Client: The target is a bacterial antibiotic biosynthesis monooxygenase: MIAREWKCRVPEFHSEGFTGYLYETGIKDSSATPGFQGAQIFRRSLAGKVELTLITYWDKLASIHAFAGDDISQARLYPEDEVYELEPELTVQHYEVIEHQLSPEL

The starting design is a 71-residue minibinder: SEIEEDEFESPNGLYIVFRGRFVDNDGEEYEVIQFFPMPKDITDPEERERLVERFLELFEEFMERLREAAQ

Structure prediction before any mutation:
């Protein structure tokens, strides 16, 4: 299992709106791709801003290529990101999952 | 900490979504949103309810461990 990690920041007043936008864009598109295993959003306050971390889980690297194309290290950004004053990381990190306590196989 | 339950429908299936919050000793707010895939072959309402309860137990345990680690 491979984790794909993306981080960003938005103003606090856009936090809920952008979270809903992530549901309709990044999560919806990822969940429609074969090999998708689940997702997490982590959110923390940072002095008037909010940092969001989106983690998507995949069965294998080839499934991530099907979602993200040839260069999987590049973030998949969407046209309405500017509406939310998004400060995105432009690259994403990938990790081999050693253990996952919230595994759906329970 | 307060846990909210919701559903998310995607083209490939249904997800059960839990949202939990806590505040650390410095007053910083944290939130976790977890998407659990619902198996497509579960059609029995009682079996579905048992699985959702298992997801909630896992999420509650995770949130407790995360809050302890943030202290």

Where do they meet?

Consultant: The binder's third strand pairs with the target backbone at A39, I41, R43 and S45. Binder F8 and F35 rest against a target helix bearing Y23 and I27, while the binder's helix reaches target F42, Q101, L102 and L106. All structures and binding changes here are computed predictions, not measurements. Each step makes replacements in the parent sequence, the best binder so far, and is judged against it.

Client: How would you characterise the impact of F35L on the bound state?

Consultant: It is predicted to be destabilised, so the parent sequence stays. On the third strand, phenylalanine touches target Y23, I27, A39 and I41. Leucine keeps the backbone bond to A39 but packs only against Y23, probably leaving this hydrophobic patch underfilled.

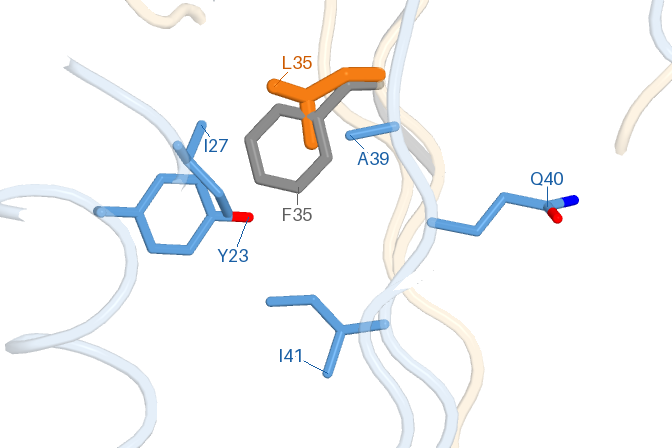
F35L, with the old side chain gray, the new one orange, and target residues including Y23, I27 and I41 blue. Only one of the repeated predictions is pictured each time, with dashes for its possible hydrogen bonds; the text goes by what most predictions agree on, which may be fewer bonds.

Client: Do D6E, L14P, P45E and L58A bring a gain in affinity?

Consultant: No, predicted affinity falls sharply, and they are discarded. Binder E6 gains a hydrogen bond to target Y23, but A58 loses target L106, and links to target S31 and E16 disappear. Binder positions 14 and 45 make no steady contact, though proline could distort the second strand. No single replacement can be blamed.

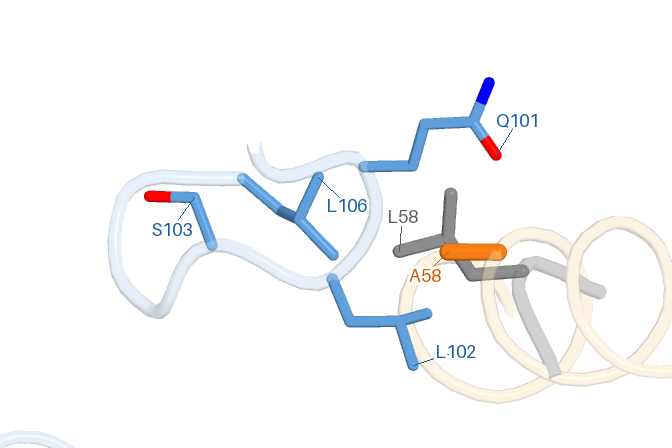
L58A beside target Q101, L102 and L106.

Client: Do F8L, S10Q, R19K and F59I reduce binding?

Consultant: Yes, predicted binding drops greatly, and none is kept. In the parent sequence, F8 covers target Y23, I27 and K28, S10 bonds to target S31, R19 pairs with target E16, and F59 grazes target L102. The variant cannot be placed reliably, so its contacts offer no explanation.

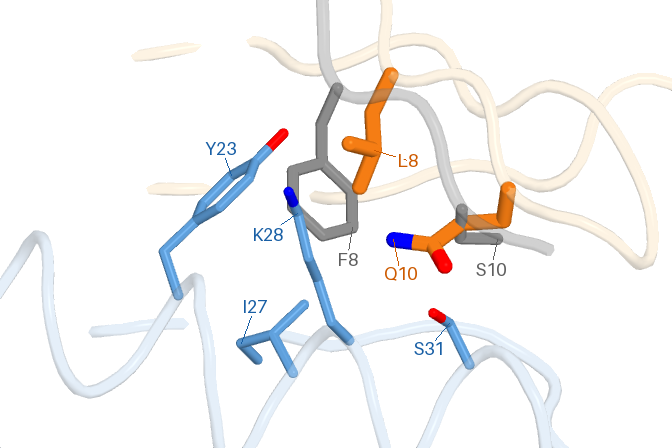
F8L and S10Q with target Y23, I27, K28 and S31.

Client: What does I33T do to the bound state?

Consultant: It is essentially unaltered in the prediction, so isoleucine stays. The smaller, polar threonine gives up packing against target Y23 and I41 but preserves the strand pairing with I41, which may matter more. Binder R19 also switches from target E16 to Y23.

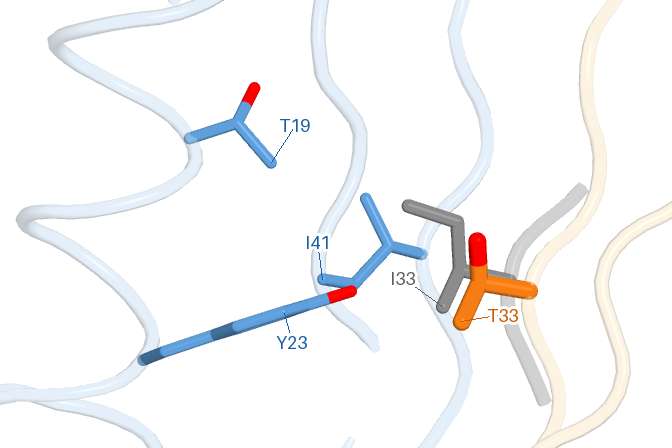
I33T near target T19, Y23 and I41.

Client: Are F8I, Y15L, F35V and F62I a gain-of-affinity combination?

Consultant: No, they reduce predicted affinity and are dropped. Each removes a binder aromatic ring. Position 8 loses target I27 and K28, 15 loses target F36, 35 loses target Y23 and I41, and 62 loses target F42. New contacts, including V35 against target F36, apparently fail to compensate.

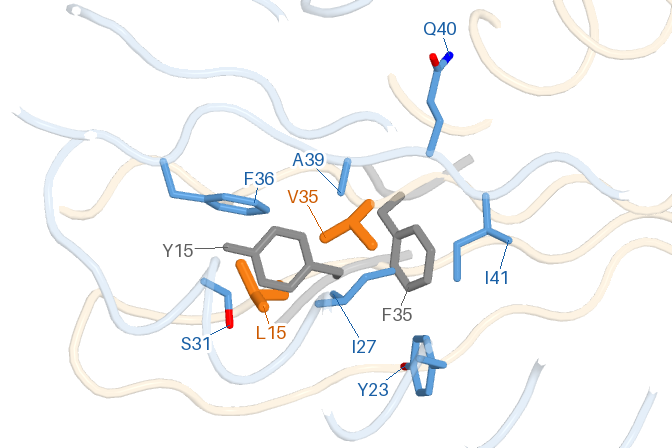
F35V and Y15L with target Y23, I27, S31 and F36.

Client: Do F8W and S10Y weaken binding?

Consultant: Yes, severely in the prediction, so the parent sequence stands. Both enlarge first-strand residues facing the target helix, where F8 packs and S10 bonds to target S31. Crowding is plausible, but there is no dependable bound structure to confirm it.

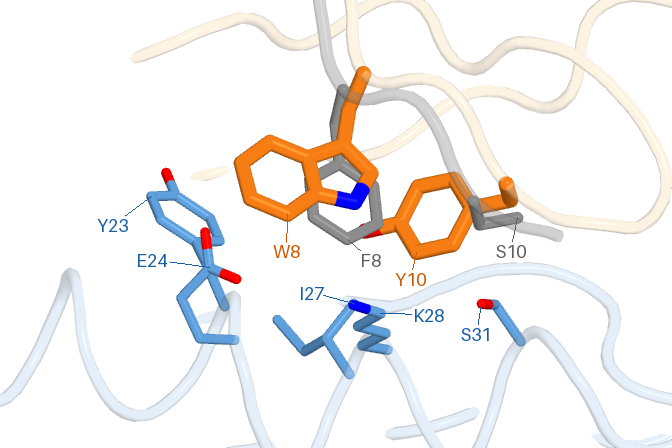
F8W and S10Y with target Y23, I27, K28 and S31.

Client: How do Y15F and L58V affect the bound state?

Consultant: The modelled complex is destabilised, and neither is kept. Binder F15 still touches target S31 and F36 without its hydroxyl, while position 58 moves from target L106 to L102. Binder E29 loses its pairing with target S45. Valine suits helices poorly, which might contribute, but the effects are not separated.

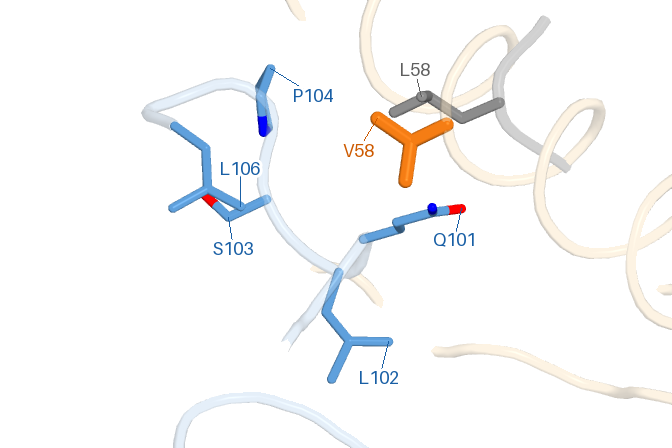
L58V near target L102, P104 and L106.

Client: Is L58M a gain-of-affinity replacement?

Consultant: Yes, predicted affinity improves, and M58 enters the parent sequence. This helix position trades target L106 for L102. Methionine's long, flexible side chain may fit that hydrophobic neighbour more comfortably.

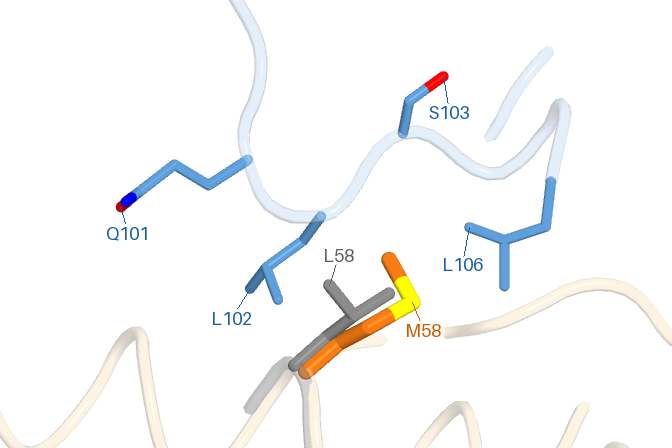
L58M near target L102 and L106.

Client: With M58 present, does F35L reduce binding?

Consultant: Yes, computed binding declines, so F35 remains. Leucine holds target Y23 and the backbone bond to A39, but loses packing against I27 and A39. Again the ring seems to cover this surface better.

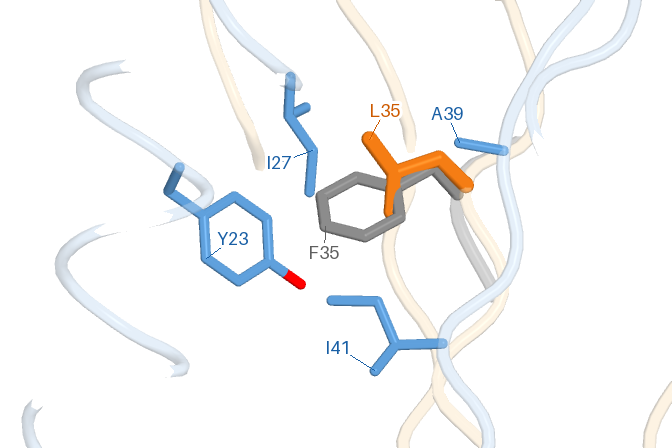
F35L with target Y23, I27, A39 and I41.

Client: What is the impact of E28T and R54Q on the bound state?

Consultant: It is predicted to be stabilised, and both carry forward. Third-strand position 28, previously brushing target S45, now brushes R44 too, and binder E29 gains a backbone hydrogen bond to S45. Helix position 54 has no steady contact before or after. These small changes explain little.

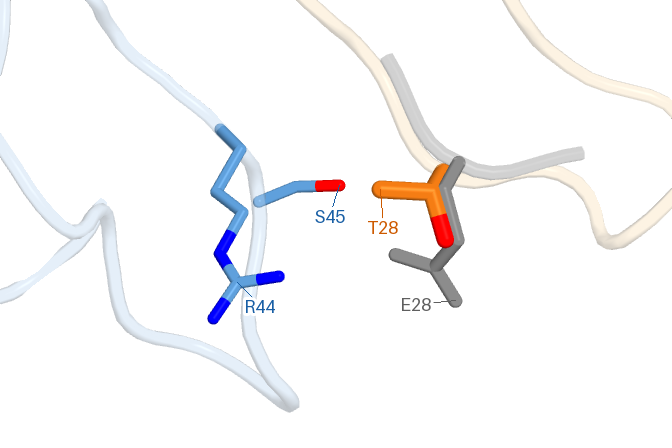
E28T beside target R44 and S45.

Client: Do S10E, E29W, E31L and Q34Y raise affinity?

Consultant: No, expected affinity is far lower, and all are rejected. The parent sequence has hydrogen bonds from S10 to target S31, E29's backbone to target S45 and Q34 to target Q40, plus a salt bridge from E31 to target R43. Leucine cannot make that bridge, but with no trustworthy placement, the cause stays uncertain.

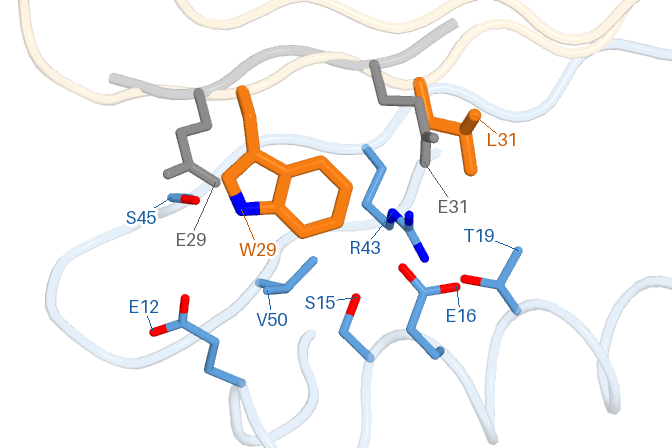
E29W and E31L with target E12, E16, R43 and S45.

Client: Do Y15L, I33T, F35L and M58R reduce binding?

Consultant: No, predicted binding increases, and all four join the parent sequence. Packing actually shrinks: L15 loses target F36, T33 keeps only backbone pairing with target I41, and L35 loses target I27. However, R58 exchanges packing on target L102 and L106 for a hydrogen bond to the S103 backbone, and binder R19 and Q34 gain bonds to target Y23 and A39, respectively. These may compensate. F35L fares worse alone, so its companions appear to matter.

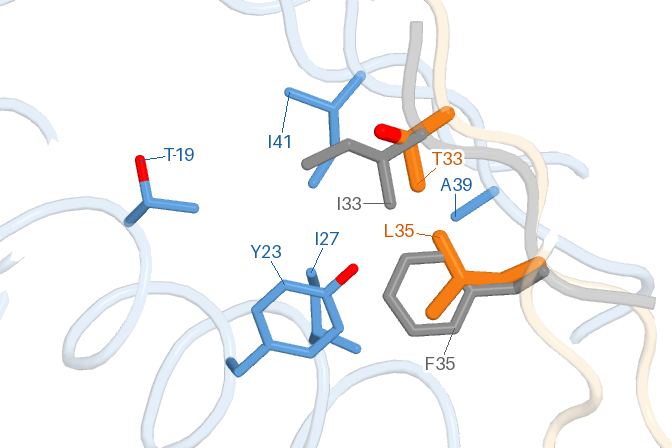
F35L and I33T with target Y23, I27, A39 and I41.

Client: How would you characterise the bound state after F62L?

Consultant: It is stabilised in the prediction, and L62 is kept. This helix residue leaves target F42 and L102 for Q101. Binder F36 and F55 now touch target S103, and binder Q34 bonds to the Q101 backbone. Leucine may let the helix settle differently against this target loop.

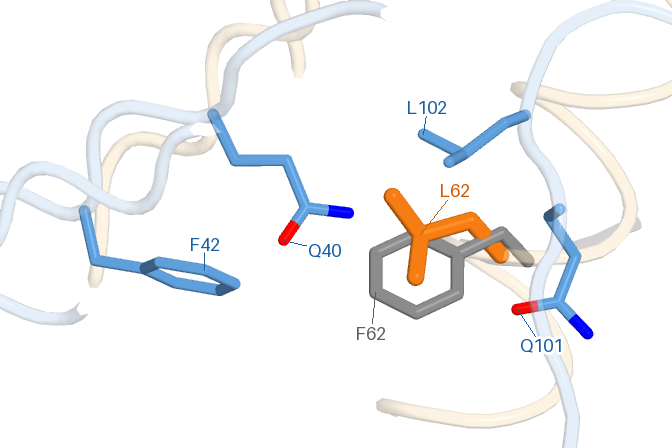
F62L with target F42, Q101 and L102.

Client: Is there an affinity gain from L35R, L51M, R58M and R65A?

Consultant: No, modelled affinity drops steeply, and they are set aside. R35 would put a charge against target Y23 and A39, and A65 cannot keep the salt bridge to target E99. In the parent sequence, R58 lies against target Q101 and P104, while L51 has no steady contact. The variant's position is unresolved, so any cause is conjecture.

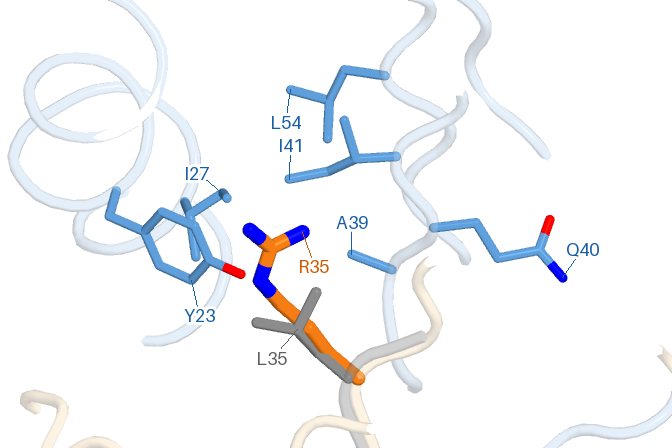
L35R laid onto the parent sequence's pose, with target Y23, I27, A39 and I41.

Client: Do E47L and E64R reduce binding?

Consultant: No, predicted binding holds about level, and the parent sequence is retained. On the binder helix, L47 gains contact with target L106, while position 64 stays uninvolved. Elsewhere, bonds to target S45 and E105 appear as contacts with S31, Q101 and L102 go, perhaps cancelling out.

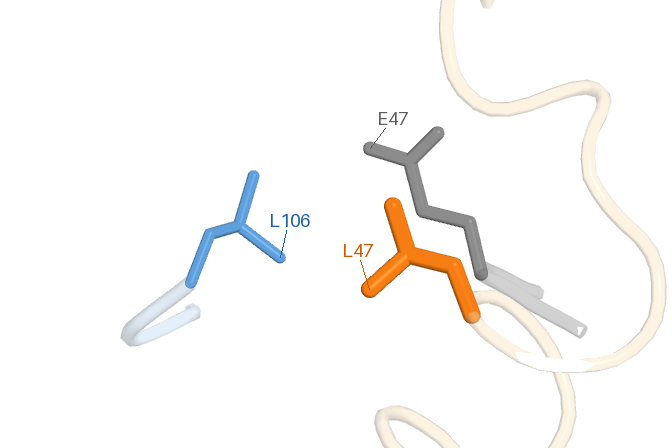
E47L beside target L106.

Client: How does P37T affect the bound state?

Consultant: It is predicted to be strongly destabilised, so proline stays. This third-strand residue nestles against target F36, Q37 and G38. Its ring may supply both fit and backbone rigidity, though the threonine variant yields no reliable arrangement to compare.

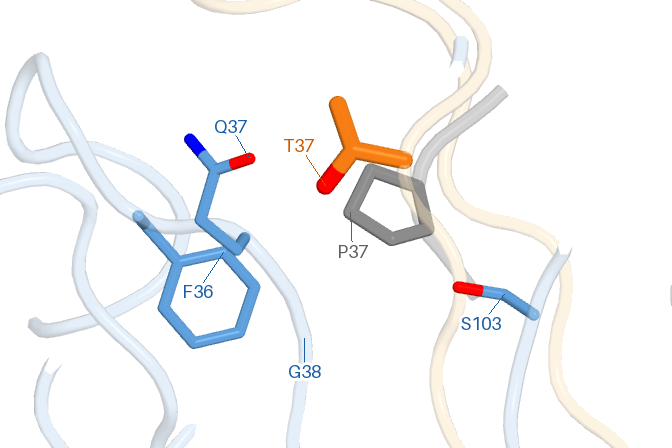
P37T with target F36, Q37 and G38.

Client: Which design comes out best?

Consultant: The one carrying Y15L, E28T, I33T, F35L, R54Q, L58R and F62L. Its predicted binding is far better than the starting design's, with a confidently modelled interface: SEIEEDEFESPNGLLIVFRGRFVDNDGTEYEVTQLFPMPKDITDPEERERLVEQFLERFEELMERLREAAQ

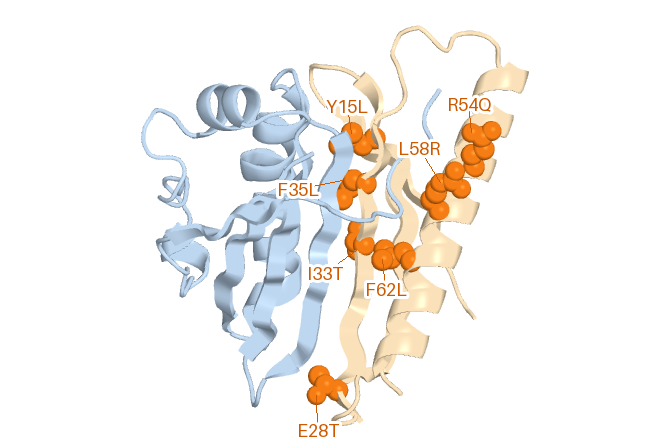
The final complex, with the target pale blue, the binder pale orange and side chains that differ from the start as orange spheres.

Client: What does this target want from a binder?

Consultant: The predictions favor a strand paired with target A39, I41 and R43. Along it, they favor acidic E31 facing target R43, polar Q34 facing target Q40, a hydrophobic residue at 35 and proline at 37. Position 33 accepts isoleucine or threonine. Phenylalanine beats leucine at 35 when compared alone, although leucine serves in the final combination.

Against the target helix, the favored designs keep aromatic F8 and small, polar S10. On the binder helix, they have methionine or, in combination, arginine at 58, leucine at 62, and R65 pairing with target E99.

The predictions argue against threonine at 37. They also disfavor bulkier residues at 8 and 10, proline at 14, charge at 35 and removing the salt bridges at 31 and 65, though those warnings rest on grouped replacements and are less certain.